# A nanobody against a bacterial DinB-like protein

The surface covered by this nanobody, on a bacterial DinB-like domain-containing protein, comprised several helices and their neighbouring loops. All structures and binding outcomes came from computed models of the complex, not from measurement.

Target sequence: MDTFQDLLADGFSRVEEGVGAVLDGMSPEQLRWRPDDEANPVGWLLWHLLRQQDAQLAQLSGEDQAWDQGWSERLDLPYPPDAMGYGQDPEEVGRFELSDPDLLVGYAGAVHELTRRLVAGLDAQEMERVLDDSFDPPVTVGVRVFSVLEDAIKHLGQAEYVKGLAQRA

Starting nanobody: EVQLVESGGGVVQPGGSLRLSCAASGSITSHNVVAWYRQAPGKQRELVALIPPYGIPFSADSVKGRFTISRVNAKDTVYLQMNSLRPEDTALYYCYMEESEILGDLNYWGQGTLVTVSS

This is the structural model for those sequences.
């Protein structure tokens, strides 16, 4: 048991809880609300953070993404099935629409279960394992998982900010 | 402002190989997303391969095992190695870089380099 493993587990628990807290009380209309034509709405931000967490951690564990196990079909977003948000222009982002916000809560739960399984297997040796030594310093499993957490928290913070704007609009 | 300039496109026979390069005028860091997209005539632009921040590369299913994205941050350059090329790989290939901002993302696109696969 090491402190870094416990902190990663705690961090990802806060991501799942934070997604739920943001979504609480939001209508489909509020999920797609934008402060301007260039901004990312709450629904897109939460979907994007979950997609990147799902894809990156599933790749590390060797599991299939939760997205590919029914969640793509359930959310039925107006995007290609393999979309993650990367490379979408403001018009594509603006097409975000989700009829039932609780589907994002369900997806967040599925992504969290995959995350819990991965983190439970991260002992000190596994965290130190080099994934890509073309970087300086090399990218290890621990660095990769921390980077996933960092990106998720950043997008969650963006979603919290946009929610606040939407509620005051 | 970052400018992206692709090179290395051309005409190649089926089964051949090409290596695309993308030179950035500004710095590329491990915090940036880098990617290659392509657009065939009459089709929507589609992701080919992507490297997330500090992440393992992803490739689209249609090119998995044949195309490899890589980056050399010290040279501000992104590459796409394309092997076992097929006629359906014919497209305009775009380099892409992304920076995250508080309200939205900054997206940078190159002008594209043409790849034609024909006998």
């Amino acid at each position: 048991m090491d402190t870094f493993q416990d902190l990663l587990a705690d961090g990802f628990s806060r991501v799942e809880e934070g997604v739920g807290a943001v979504l609480d009380g939001m209508s489909p209309e509020q999920l797609r609300w934008r402060p301007d034509d260039e901004a990312n709405p709450v629904g897109w931000l939460l979907w994007h953070l979950l997609r990147q967490q799902d894809a990156q951690l599933a790749q590390l564990s060797g599991e299939d993404q939760a997205w590919d196990q029914g969640w793509s079909e359930r959310l039925d977003l107006p995007y290609p099935p393999d979309a993650m948000g990367y490379g979408q222009d403001p018009e594509e982002v603006g097409r975000f629409e989700l009829s039932d916000p609780d589907l994002l809560v369900g997806y967040a739960g599925a992504v969290h279960e995959l995350t819990r399984r991965l983190v439970a297997g991260l002992d000190a040796q596994e965290m130190e394992r080099v994934l890509d030594d073309s970087f300086d310093p090399p990218v290890t499993v621990g660095v990769r998982v921390f980077s996933v957490l960092e990106d998720a928290i950043k997008h969650l913070g963006q979603a919290e900010y946009v929610k606040g704007l939407a509620q005051r609009a | 402002e970052v400018q992206l300039v692709e090179s290395g496109g051309g005409v190649v026979q089926p089964g051949g190989s090409l290596r695309l390069s993308c030179a950035a005028s500004g710095s590329i860091t491990s915090h940036n997303v880098v990617a290659w997209y392509r657009q065939a005539p009459g089709k929507q632009r589609e992701l080919v391969a992507l490297i997330p921040p500090y992440g393992i590369p992803f490739s689209a299913d249609s090119v998995k095992g044949r195309f490899t994205i890589s980056r050399v941050n010290a040279k501000d350059t992104v590459y796409l190695q394309m092997n076992s090329l097929r006629p359906e790989d014919t497209a305009l290939y775009y380099c892409y870089m992304e920076e995250s901002e508080i309200l939205g993302d900054l997206n940078y696109w190159g002008q594209g380099t043409l790849v034609t696969v024909s006998s």

Residues are numbered sequentially along each chain, without an antibody numbering scheme. Every change was made in the nanobody, on the running best.

## The helical face and the loop at target Y86

The first design changed Y to R at position 54 in CDR2 and G to A at position 104 in CDR3. Benchmarked against the running best, still the starting nanobody, it ranked lower for predicted binding. Binder Y54 had rested on target S147, its backbone hydrogen-bonded to target R144, while binder G104 had grazed target E38 and N40. The variant could not be placed reliably on the target, leaving the cause unresolved.

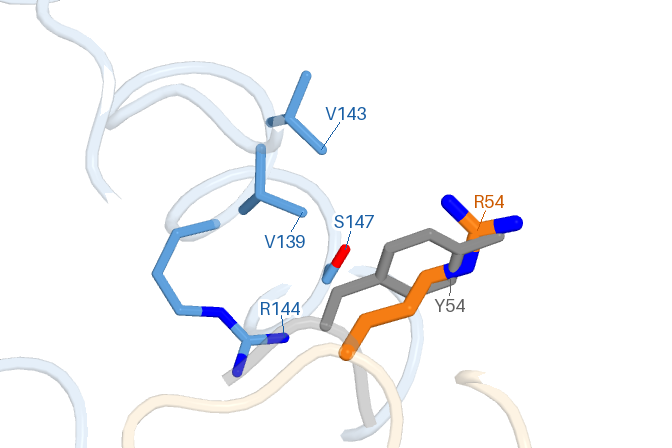
Y to R at position 54 beside target V139, V143, R144 and S147, with the old side chain gray, the new one orange and target residues blue. In every panel, a dashed line is a polar contact in that particular model; the text follows the consensus of the predictions, so the two can differ.

The next design altered CDR3, with Y to D at position 96 and S to I at position 100. Its predicted binding resembled that of the running best, which was retained. Binder D96 lost the tyrosine's hold on target G87, and binder I100 traded a hydrogen bond to target Q158 for packing on Y86 and H155. A new salt bridge between binder E101 and target K154 may have helped offset these and other losses.

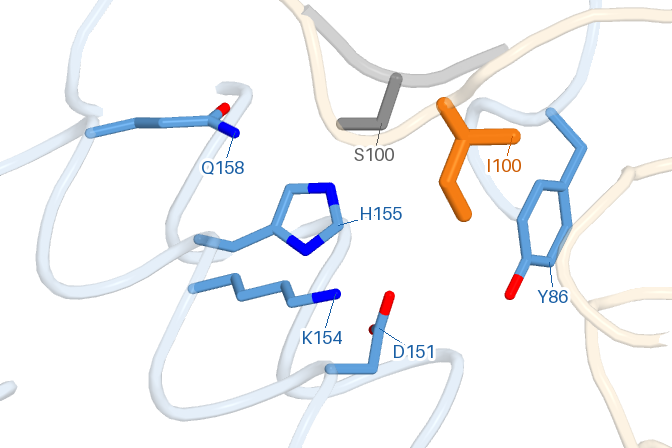
S to I at position 100 among target Y86, K154, H155 and Q158.

With F to Q at position 58 in CDR2 and I to L at position 102 in CDR3, the nanobody was expected to bind about as well as the running best, and neither change was kept. Binder Q58 only brushed target A55 and Q56, where the ring had packed. Leucine, like isoleucine, lay against target Y161.

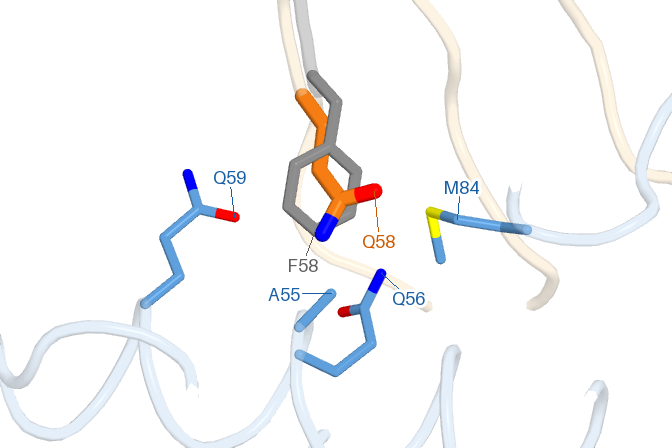
F to Q at position 58 near target A55, Q56, Q59 and M84.

## CDR3 and the loop at target N40

I to L at position 102 was then paired with G to Y at position 104. This design ranked above the running best for predicted binding and replaced it. Where glycine had offered no side chain, binder Y104 packed on target D36, E38 and A39 and hydrogen-bonded to D36. Binder L102 exchanged packing on target Y161 for a backbone hydrogen bond to Q158. Filling the space along the loop was a plausible benefit, although the tyrosine was never tested alone.

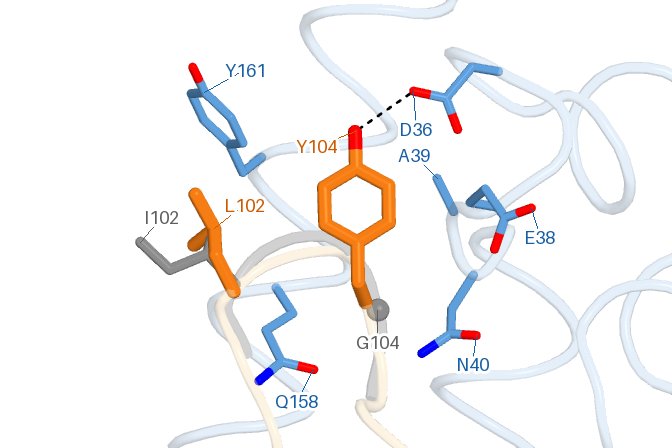
G to Y at position 104 and I to L at position 102, with target D36, E38, A39, N40, Q158 and Y161.

Next came L to Y at position 103 and Y to H at position 104. Modelled binding trailed that of the running best, and both were discarded. Binder L103 had packed on target Y161 and V162 and bonded to the N40 backbone, whereas the tyrosine lay on target E38. Binder H104 left target D36 for E38, N40, Q88, P90 and V93. The shift also brought binder E101 and D105 near target D151 and E38, respectively, where like charges may have repelled.

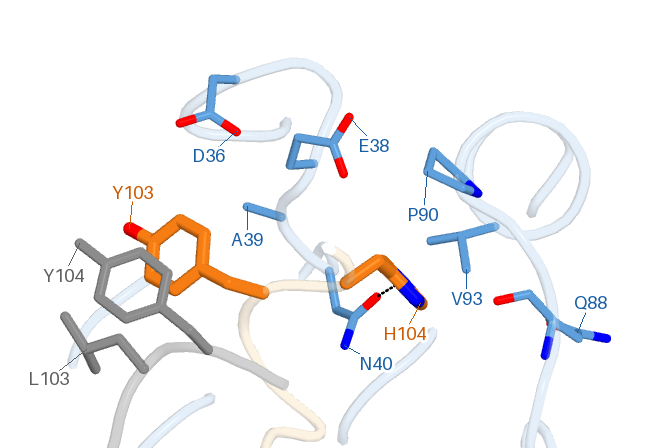
Y to H at position 104 and L to Y at position 103 near target D36, E38, N40, Q88 and P90, with the old binder laid onto the new pose.

A single change, D to T at position 105, was predicted to bind more avidly than the running best and was carried forward. Both side chains hydrogen-bonded to target N40, and binder N107 gained a bond to the target Q88 backbone. Threonine probably helped by preserving the N40 bond while removing a negative charge near an acidic loop.

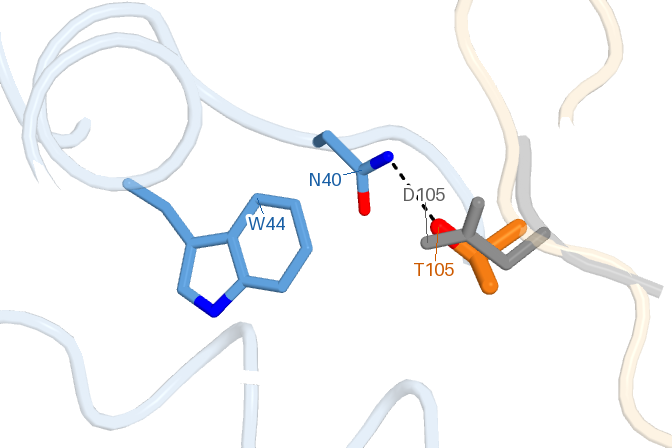
D to T at position 105 beside target N40 and W44.

## CDR2 and the helix at target Q56

The following design changed P to L at position 52 and I to A at position 56. It outranked the running best in computed binding and took its place. Proline had packed on target Q56, and leucine reached Y86 as well. The smaller binder A56 gave up target Q59 and L60 but kept R144 and met Q56, while binder Y54 gained target V139. Redistributing nonpolar bulk may have seated CDR2 more closely.

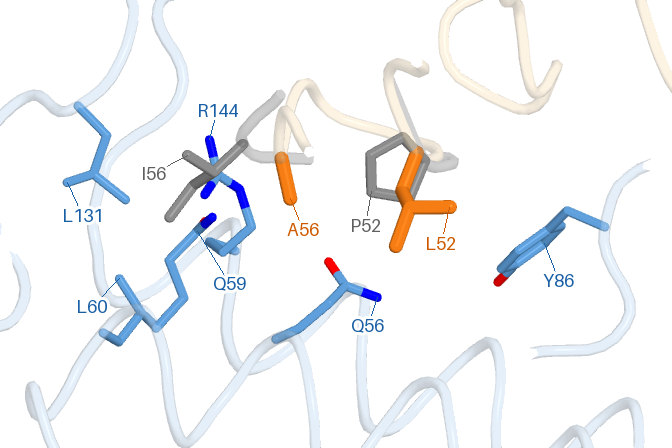
I to A at position 56 and P to L at position 52, with target Q56, Q59, L60, Y86 and R144.

With P to K at position 57 and F to M at position 58, predicted binding was similar to that of the running best, which stayed in place. Position 57 bonded to target Q59 through its backbone either way. Methionine kept the ring's packing on target A55 and Q56 and exchanged Q59 for M84, suggesting that a flexible nonpolar chain could serve here.

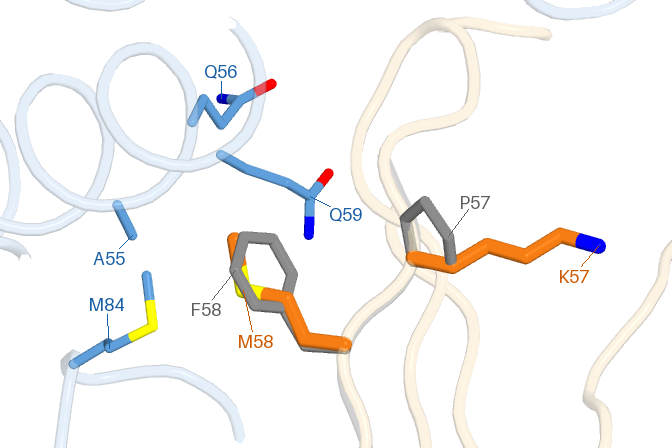
F to M at position 58 and P to K at position 57, with target A55, Q56, Q59 and M84.

## Around the rim of the interface

A design with H to S at position 31 in CDR1 and T to N at position 105 was expected to bind less avidly than the running best and was dropped. Serine lost the histidine's faint contact with target E150 and K154, and asparagine lost the hydrogen bond to target N40. Bonds from binder E98 and S100 to target G87 and Q158 also disappeared, suggesting a loosened CDR3.

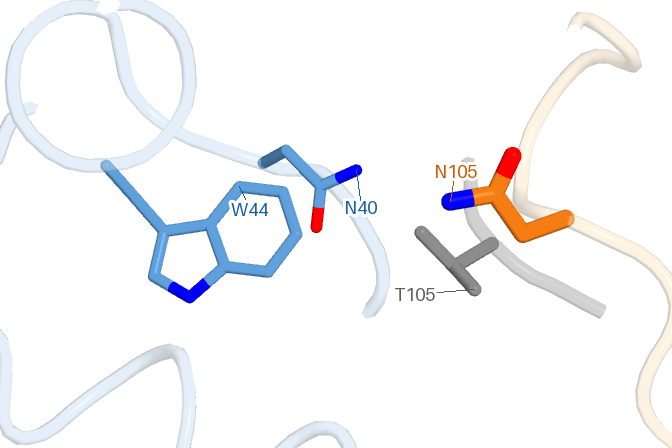
T to N at position 105 beside target N40 and W44.

P to K at position 57 returned with N to R at position 107 in CDR3. This design ranked higher for predicted binding and became the running best. Binder K57 kept the backbone bond to target Q59. Binder R107 preserved the asparagine's bond to the target Q88 backbone and added packing on Q88, D89 and P90. Its reach and positive charge plausibly suited this acidic loop, though its contribution was not isolated.

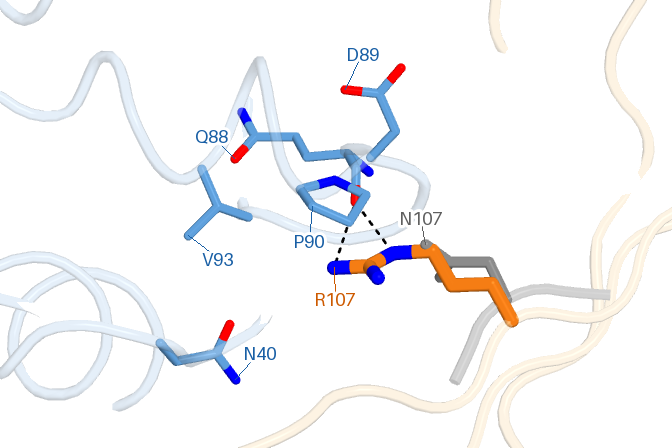
N to R at position 107 near target Q88, D89, P90 and V93.

After G to N at position 55 in CDR2 and L to V at position 102, computed binding fell below that of the running best, and neither was kept. Where glycine had scarcely touched the target, binder N55 hydrogen-bonded to target D132 and packed on D132 and F135. Binder V102 lost the backbone bond to target Q158 and rested on Y161. That loss, or strain from replacing a flexible glycine, may have outweighed the added contacts.

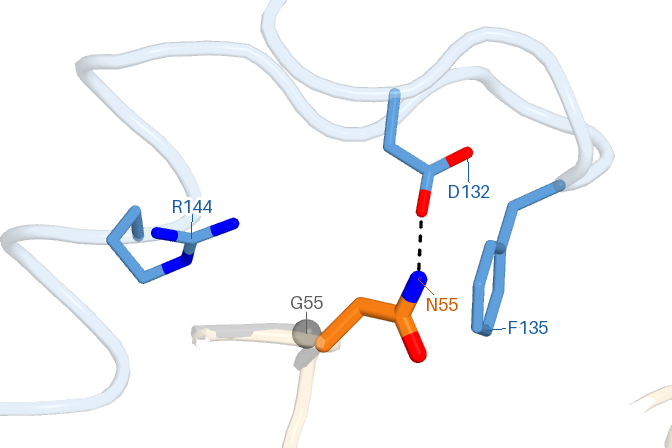
G to N at position 55 beside target D132, F135 and R144.

## The two CDR faces and their supporting contacts

Another design changed V to F at position 33 in CDR1 and F to G at position 58. It was predicted to bind less tightly than the running best and was set aside. Binder F33 packed on target Y86 as valine had, but binder Y37 and L50 lost their hold on it, perhaps through crowding. Glycine abandoned the ring's contacts with target A55, Q56, Q59 and M84.

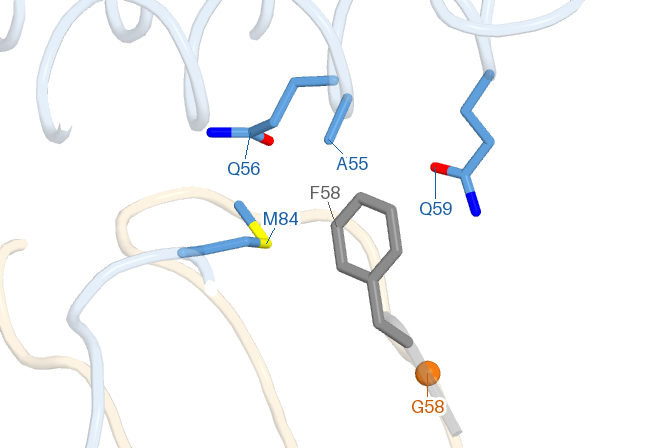
F to G at position 58 near target A55, Q56, Q59 and M84.

Y to H at position 104, now with T to S at position 105, ranked below the running best for modelled binding and was not adopted. Histidine contacted target E38 but lost D36 and A39, and serine made no lasting contact in place of the N40 bond. Threonine's methyl group may have helped orient its hydroxyl. Binder E98 and S100 again lost their hydrogen bonds to the target.

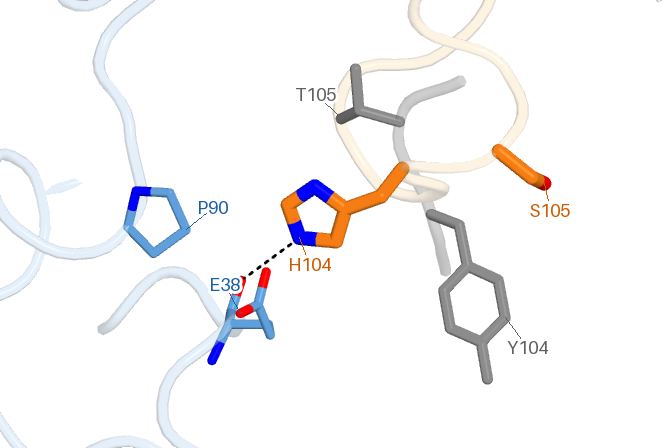
Y to H at position 104 and T to S at position 105 near target E38 and P90, with the old binder laid onto the new pose.

With S to T at position 100 and L to H at position 103, predicted binding resembled that of the running best, so neither was carried forward. Binder T100 lost the hydrogen bond to target Q158. Binder H103 reproduced the leucine's backbone bonds to target N40 and its packing on Y161 and V162, suggesting that fit mattered more here than strict hydrophobicity.

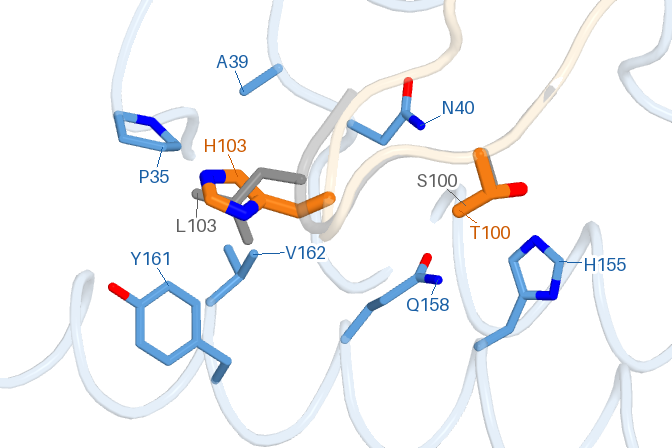
L to H at position 103 and S to T at position 100, with target N40, H155, Q158, Y161 and V162.

A design with F to Y at position 58 and R to Q at position 107 was expected to bind about as well as the running best, which again stood. Tyrosine added a hydrogen bond to the target A55 backbone but lost packing on Q56. Glutamine kept the bond to the target Q88 backbone without the arginine's packing. Gains and losses may have cancelled.

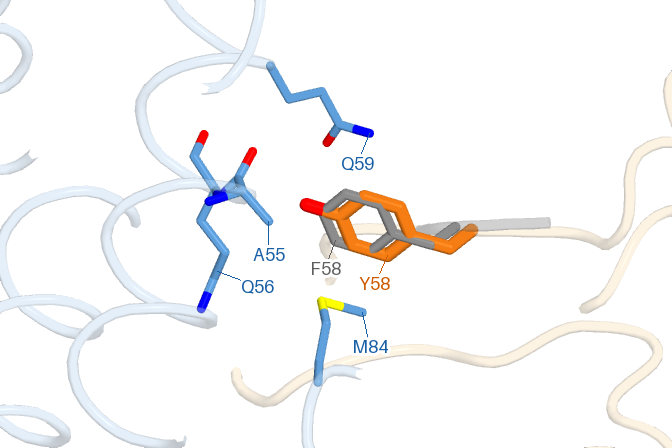
F to Y at position 58 near target A55, Q56, Q59 and M84.

## What the target surface favored

The best design overall carried L52, A56, K57, L102, Y104, T105 and R107 as its changes. It ranked far above the starting nanobody for predicted binding, with a confidently modelled interface.

Final nanobody: EVQLVESGGGVVQPGGSLRLSCAASGSITSHNVVAWYRQAPGKQRELVALILPYGAKFSADSVKGRFTISRVNAKDTVYLQMNSLRPEDTALYYCYMEESELLYTLRYWGQGTLVTVSS

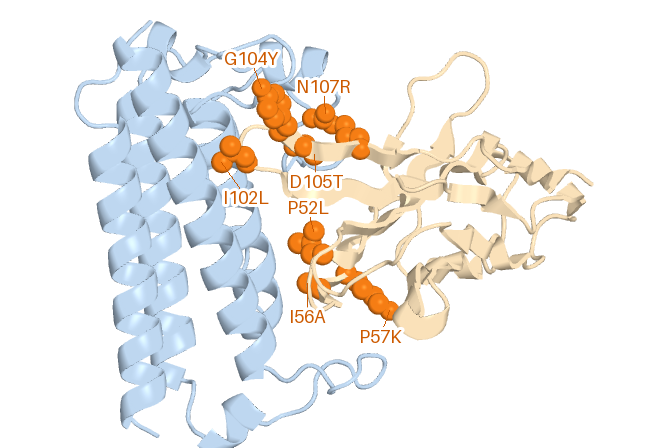
The final complex, with the target pale blue, the binder pale orange and side chains that differ from the start as orange spheres.

The predictions favored nonpolar residues around target Y86, supplied by binder V33, L50 and L52, with binder Y37 bonding to its backbone. Along the helices, they favored binder Y54 against target V143 and S147, a small residue at position 56, and a substantial side chain at position 58, where F, Y, M and Q all appeared tolerable.

In CDR3, they favored L102 bonding to target Q158, a residue at position 103 that bridged target N40 and Y161, a tyrosine at position 104 reaching target D36, a threonine at position 105 bonding to target N40, and a long polar side chain at position 107 beside target Q88.

They argued most directly against aspartate at position 105. From paired changes, and so less certainly, they also discouraged stripping the side chain from position 58, placing histidine at position 104, or using residues at position 105 that let go of target N40.